# Designing a minibinder against a Corynebacterium DUF3846 protein

The target was a DUF3846 domain-containing protein from Corynebacterium, possibly one domain of it.

Target sequence: MATATAFEVKPNAPMKAVNVEVDNDGSITYAELQNATNARLVDVVSLETSVGALDFWLDEEGMFAPAPEVNTQVMWLMHSVGAPLHQFYVGDCLVTTADDMGRTLPLNDEQICFLENLAQQFDKPTFEYNVLMPMMLQRQL

Its site included nonpolar helical residues such as M63, F64 and M136, a loop carrying H86, Q87 and F88, and the acidic D43, E60 and E61. The binder had 67 residues and met this surface with two helices.

Starting binder: NSLADLSNFELSLLKLAGKTDRGTERIKDEYKSGEISKKEMDKALEDHKKASENAVQFIKDGFAKLQ

Computed backbone of the complex, before any changes:
């Protein structure tokens, strides 16, 4: 059993680096992704960034939960790396990287530092006013 | 309406509709595979329908709050 690092992003808790289990090939298992997102079926948003690929794992069925919670922290991270925001993202998220073969890989130190720096810049009211409000008004005809 | 003219609200609902359809098909597949009975499938489909209706309202409420 080996451990490595990913980045945990919950709606109502501080964003942080967490230890995750990897297999003999160094890949994060599907079970680990399910556990981290509290999900039966996971979905991913893959983004290319200045520190490489970042994969944002979320509950595929999160919108069907009895009381979904918008994850403004994950939306902040996605926005900060240049992703257009066309929808709400809900529930717990785990951030990993990937290689060219599509393997799910733990984050290196540079990627963790990058995410921690973005997390320190997050201010929910400011993000809601400057980004989410304009997003909702985009294509007002 | 062209896809180029869809608002973020409409795009959110379109993406939700896709997830709803996939969820419905997963429940039916569980019945076909023998993982659940017909009675269990009928219950799960009804629960999924209600959850989908609640998710639509969640999106509407989210957009209304940001107005």
């Amino acid at each position: 059993m080996a451990t490595a690092t990913a980045f945990e992003v919950k709606p109502n808790a501080p964003m942080k680096a967490v230890n995750v289990e990897v297999d003999n090939d160094g890949s994060i298992t599907y079970a680990e992704l399910q556990n981290a997102t509290n999900a039966r079926l996971v979905d991913v948003v893959s983004l290319e960034t200045s520190v490489g690929a970042l994969d944002f794992w979320l509950d595929e069925e999160g919108m069907f939960a009895p009381a979904p919670e918008v994850n403004t922290q994950v939306m902040w991270l996605m926005h900060s790396v240049g992703a257009p925001l066309h929808q709400f993202y809900v529930g717990d998220c785990l951030v990993t990287t990937a290689d060219d073969m599509g393997r799910t890989l733990p984050l290196n130190d540079e990627q963790i530092c990058f995410l921690e720096n973005l997390a320190q810049q997050f201010d929910k009211p400011t993000f809601e006013y400057n980004v989410l409000m304009p997003m909702m008004l985009q294509r007002q005809l | 309406n062209s896809l180029a003219d869809l608002s973020n609200f409409e795009l959110s609902l379109l993406k939700l509709a896709g997830k709803t359809d996939r969820g419905t098909e997963r429940i039916k597949d569980e019945y076909k595979s023998g993982e659940i009975s017909k009675k269990e499938m009928d219950k799960a489909l009804e629960d999924h329908k209600k959850a989908s209706e609640n998710a639509v309202q969640f999106i509407k409420d989210g957009f209304a709050k940001l107005q």

All structures and binding outcomes here were computed, not measured.

## Round 1: S7→D and H48→S

S7→D and H48→S sent predicted binding sharply down from the starting design. Loop residue S7 had only grazed target Q138 and R139, while H48 in helix 2 had rested on target F64. The variant could not be placed reliably, so losing that ring contact is only a possible cause.

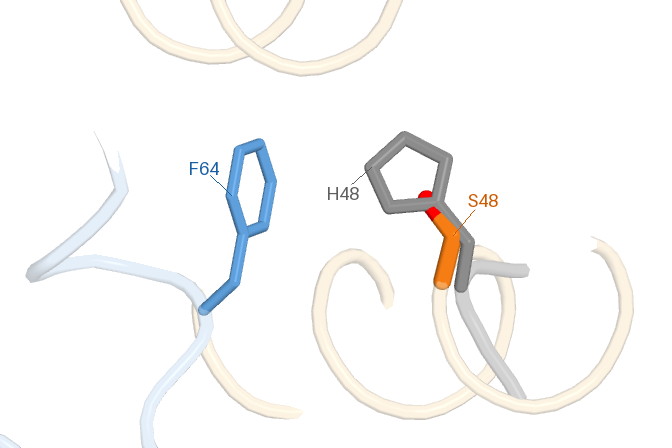
H48→S near target F64, overlaid on the earlier pose, with the old side chain gray, the new one orange and target residues blue. In every panel, a dashed line is a polar contact in that particular model; some don't hold up in repeat predictions, and the text doesn't count them.

## Round 2: K15→H

With K15→H in place, the binder was predicted to outperform the starting design. In helix 1, lysine had scarcely reached target Q87, whereas histidine packed against it, perhaps because a compact ring settles more readily than a flexible chain. The mutation was kept.

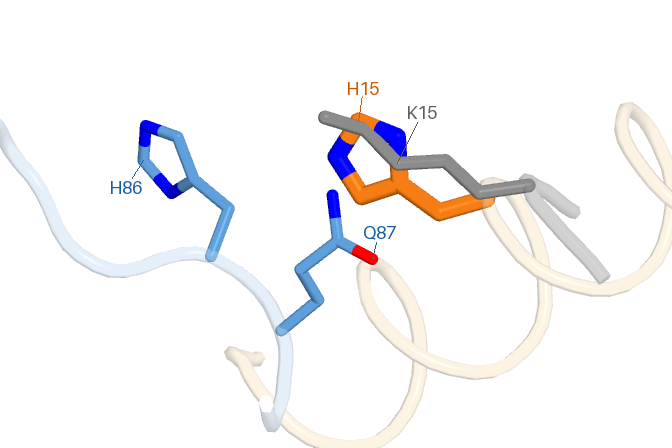
K15→H beside target H86 and Q87.

## Round 3: L6→M and G62→E

L6→M and G62→E brought a large enhancement in modelled binding, and both were kept. Loop position 6 went from brushing target R139 to having no stable partner. In helix 2, G62 had hardly touched target F88, but E62 packed on both V70 and F88. Binder N8 also gained contact with target M136. Glutamate offers packing carbons and favors helices more than glycine, a plausible explanation, though neither mutation was tested alone.

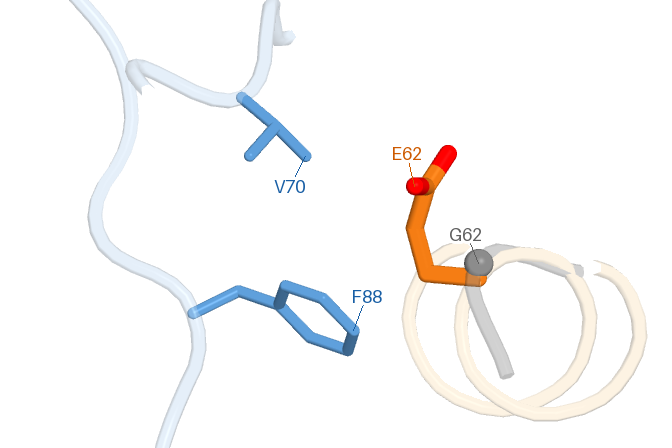
G62→E with target V70 and F88.

## Round 4: A55→W

For predicted binding, A55→W was a large step backward from the best design so far. Alanine in helix 2 had fitted against target M63 and F64. Tryptophan hydrogen-bonded to the M63 backbone and reached P68, V70 and V90, but left F64. Binder L16 also lost target F64, F58 lost target M63, and K19 lost its salt bridge to target D43. The bulky ring seemingly displaced its neighbors.

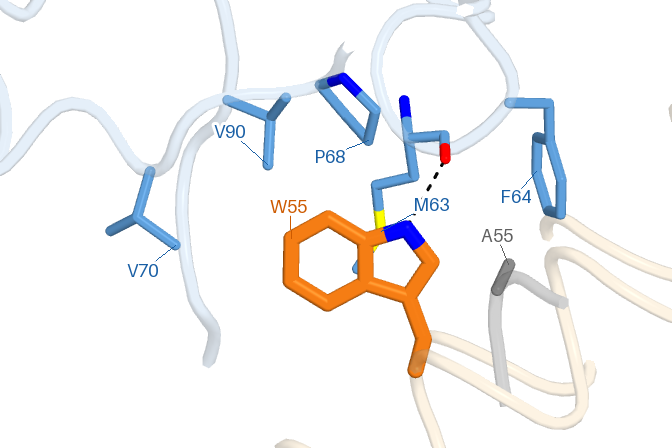
A55→W among target M63, F64, P68, V70 and V90.

## Round 5: S12→T

S12→T lowered computed binding. Like serine, threonine at this helix 1 position hydrogen-bonded to the backbone of target H86, and it added packing on Q87. The contacts do not explain the decline.

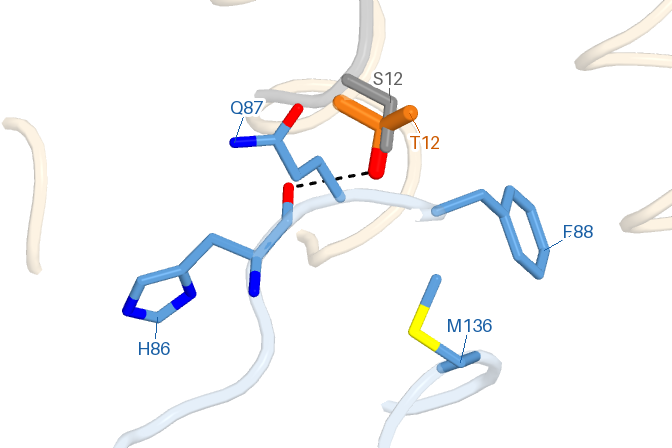
S12→T near target H86, Q87, F88 and M136.

## Round 6: A55→M and I59→Y

Carrying A55→M and I59→Y, the binder was expected to fall far short of the best design so far. Both original helix 2 residues had packed on target M63, and A55 also on F64. No dependable pose emerged. Enlarging both may have crowded the interface.

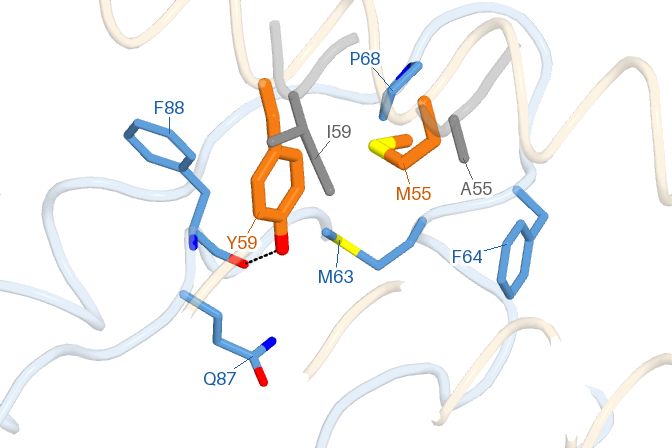
A55→M and I59→Y with target M63, F64, P68, Q87 and F88.

## Round 7: A55→G and I59→D

The same positions were changed by A55→G and I59→D, and predicted binding was severely impaired. The pose was again uncertain. Glycine removes a packing methyl and can loosen a helix, while aspartate would bring charge to the nonpolar target M63. Either could have contributed.

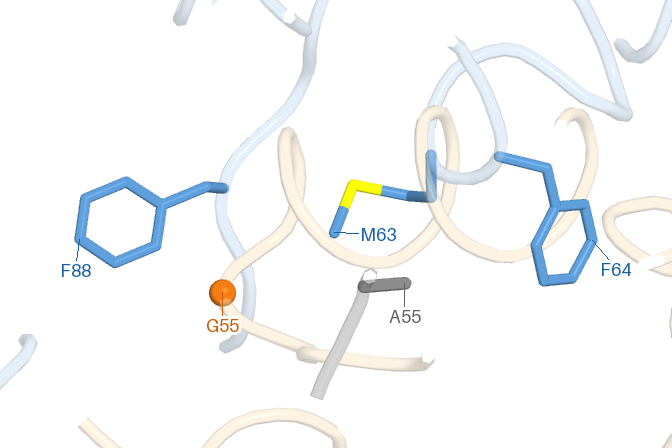
A55→G overlaid on the earlier pose, near target M63, F64 and F88.

## Round 8: D5→G and F9→L

In modelled binding, D5→G and F9→L improved on the best design so far and were carried forward. Loop residue D5 had lacked a stable partner, whereas G5 made a backbone-to-backbone hydrogen bond with target Q140, perhaps helped by glycine's flexibility. Position 9 in helix 1 had no lasting target contact either way. Binder N8 gained packing on target H86 and L16 on target M63, while H15 lost target Q87. The credit cannot be divided between the mutations.

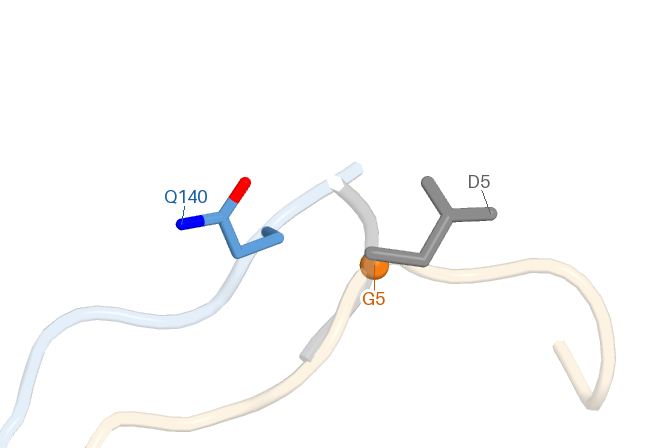
D5→G beside target Q140.

## Round 9: K19→E and R26→Q

K19→E and R26→Q reduced predicted binding. In helix 1, K19 had formed salt bridges with target D43 and E60 and a hydrogen bond to the E60 backbone; glutamate kept only the packing on F64. R26 had paired with target E61 and packed on L41, but glutamine held neither. Binder R22 also lost its bridge to target E60. The acidic patch probably prefers positive partners.

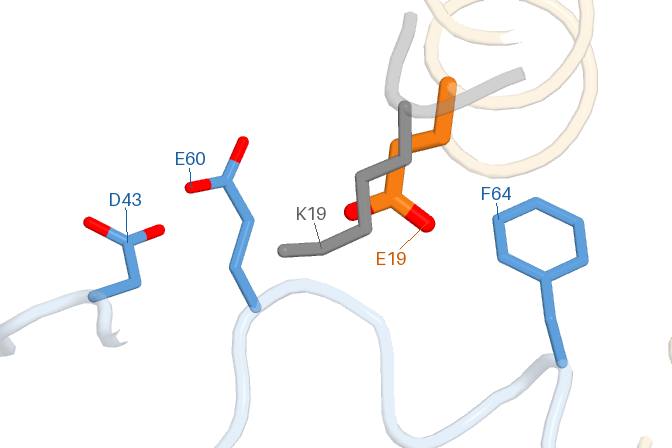
K19→E with target D43, E60 and F64.

## Round 10: M6→Y and F58→M

With M6→Y and F58→M, the binder was computed to perform far below the best design so far. Y6 gained a backbone hydrogen bond to target Q140, which methionine had only skimmed. In helix 2, F58 had spanned target M63, P68, V70 and V90, while M58 reached just M63 and P68. A broad ring likely covers this nonpolar patch better.

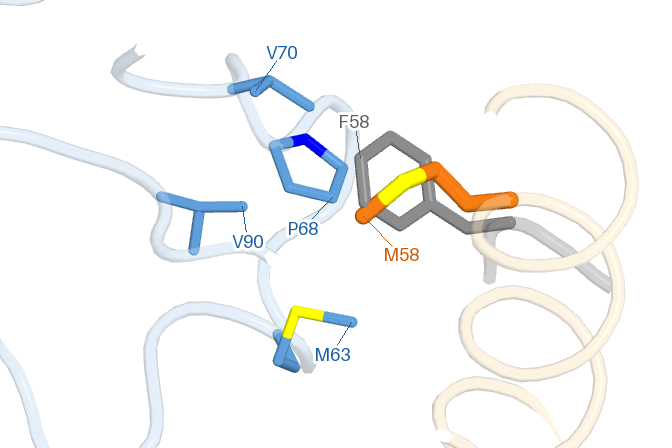
F58→M among target M63, P68, V70 and V90.

## Round 11: E30→K and E62→F

E30→K and E62→F were followed by a heavy loss of predicted binding. In helix 1, E30 had no regular partner, and K30 placed a positive charge near target R40. F62 retained target F88 but lost V70, and binder F58 lost target V90. Repulsion, a poorly fitting ring or both may have been responsible.

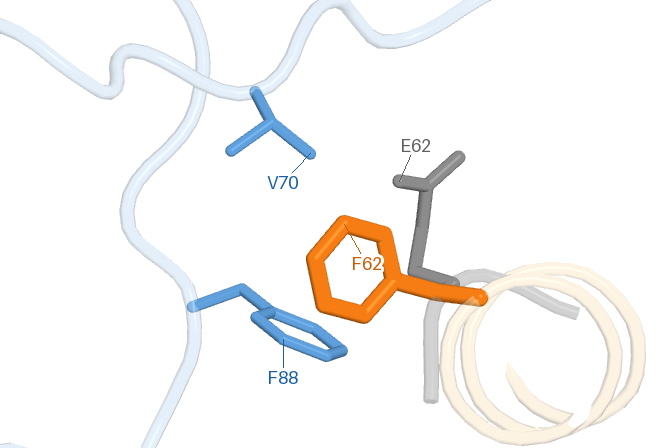
E62→F with target V70 and F88.

## Round 12: G5→K and L16→K

G5→K and L16→K were a major setback for modelled binding. G5 had bonded to the backbone of target Q140, and L16 in helix 1 had packed on target M63 and F64. The variant had no trustworthy pose, but burying lysine against these nonpolar residues would plausibly be costly.

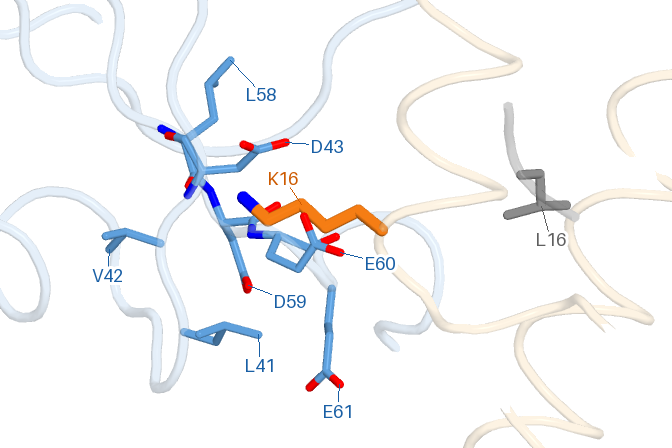
L16→K overlaid on the earlier pose, with target L41, V42, D43, L58, D59, E60 and E61.

## Round 13: H48→Q and F63→V

H48→Q and F63→V, both in helix 2, drove predicted binding steeply down. Glutamine only grazed target F64, where histidine had packed. Binder F63 had bridged target F88 and M136, but the shorter valine reached only F88. New hydrogen bonds from binder N8 apparently could not offset the lost rings.

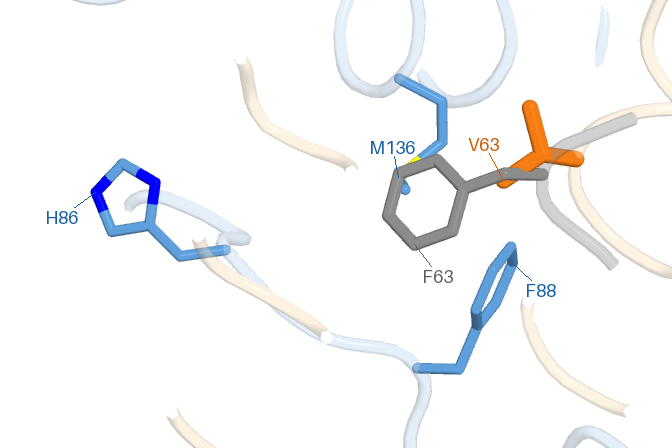
F63→V near target H86, F88 and M136.

## Round 14: L16→I and R22→Q

With L16→I and R22→Q in helix 1, the binder was expected to trail the best design so far. Isoleucine, which branches closer to the backbone, lost target M63 and scarcely met F64. Neutral glutamine gave up arginine's salt bridge to target E60. Binder S12 and K19 also lost hydrogen bonds to the target backbone, so both shape and charge may have mattered.

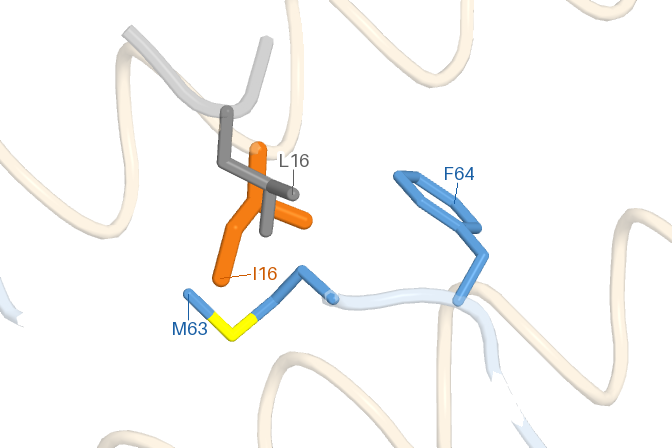
L16→I with target M63 and F64.

## Round 15: S12→K and R22→K

S12→K and R22→K greatly impaired computed binding. K12 hydrogen-bonded to the backbone of target L85 instead of H86 and packed on H86 and Q87, while binder N8 lost its hold on H86. K22 stayed positive but lost target E60, suggesting that arginine's reach and geometry mattered beyond its charge.

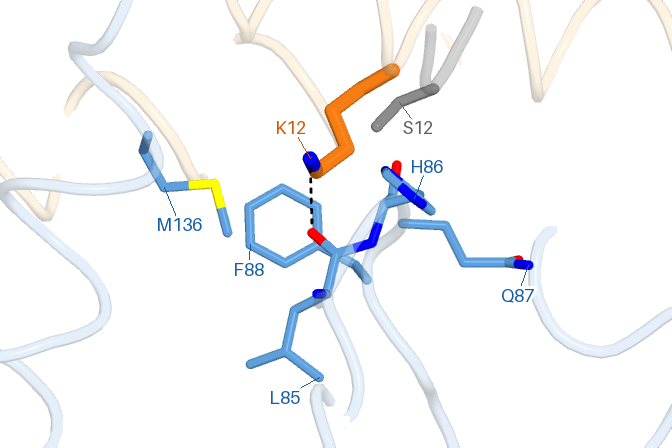
S12→K among target L85, H86, Q87, F88 and M136.

## Round 16: A4→V

In predicted binding, A4→V was neither a clear gain nor a loss, and it was not kept. Alanine had brushed target Q140, and valine packed on the terminal L141. This contact between chain ends may have been too peripheral to matter.

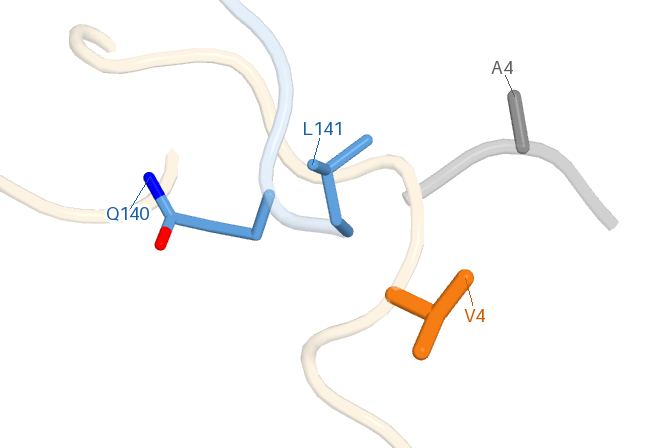
A4→V near target Q140 and L141, with the old binder overlaid on the new pose.

## Round 17: S12→L

S12→L decreased modelled binding. Leucine packed on target Q87, F88 and M136 but could not make serine's hydrogen bond to the H86 backbone. Binder N8 lost target H86, and K19 lost its bridge to target D43. As threonine had kept the bond and also fared worse, serine's small size may matter too.

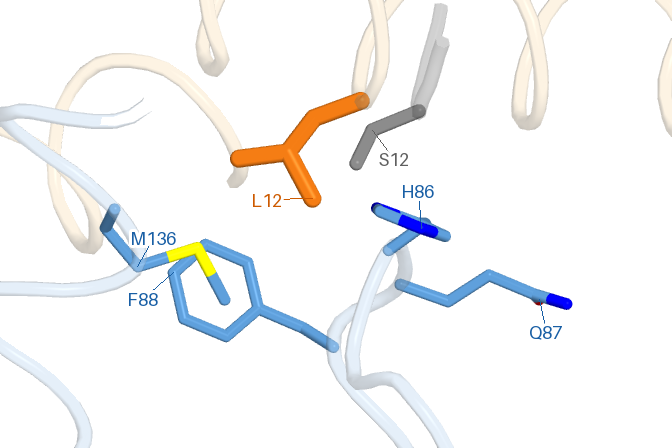
S12→L with target H86, Q87, F88 and M136.

## The final design

The best design came from round 8 and carried D5→G, L6→M, F9→L, K15→H and G62→E. It had a confidently modelled interface and was predicted to bind far better than the start.

Final binder: NSLAGMSNLELSLLHLAGKTDRGTERIKDEYKSGEISKKEMDKALEDHKKASENAVQFIKDEFAKLQ

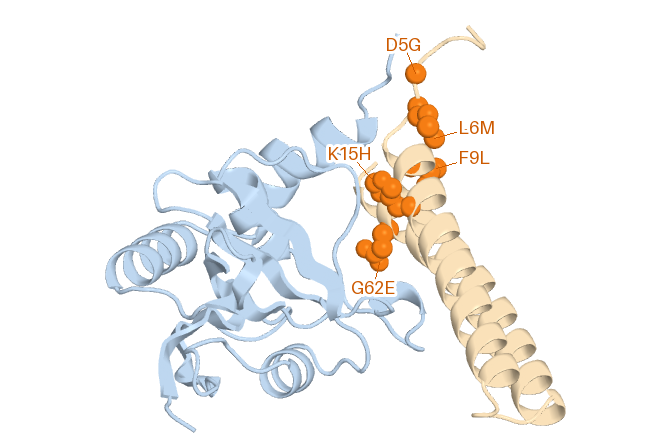
The final complex, with the target pale blue, the binder pale orange and side chains that differ from the start as orange spheres.

## What the target wants

The predictions favored close nonpolar packing around target M63 and F64, supplied by the binder's leucine at 16, histidine at 48, small alanines at 51 and 55, and isoleucine at 59. They favored phenylalanine at 58 over target P68, V70 and V90, and at 63, alongside L66, over target F88 and M136. Glutamate at 62 suited the edge of this surface.

Among polar contacts, they favored binder K19, R22 and R26 facing target D43, E60 and E61, with N8 and a small serine at 12 holding target H86. Glycine at 5 accompanied a predicted gain, and histidine at 15 produced one, although its packing on target Q87 did not persist.

The changes to avoid were bulk at binder 55 or 12, charge at 16 or 59, smaller replacements for the packing rings, and loss of positive partners for the acidic patch. Many of these lessons rest on paired mutations and remain inferences. Added contacts often came with poorer predicted binding when established ones were lost.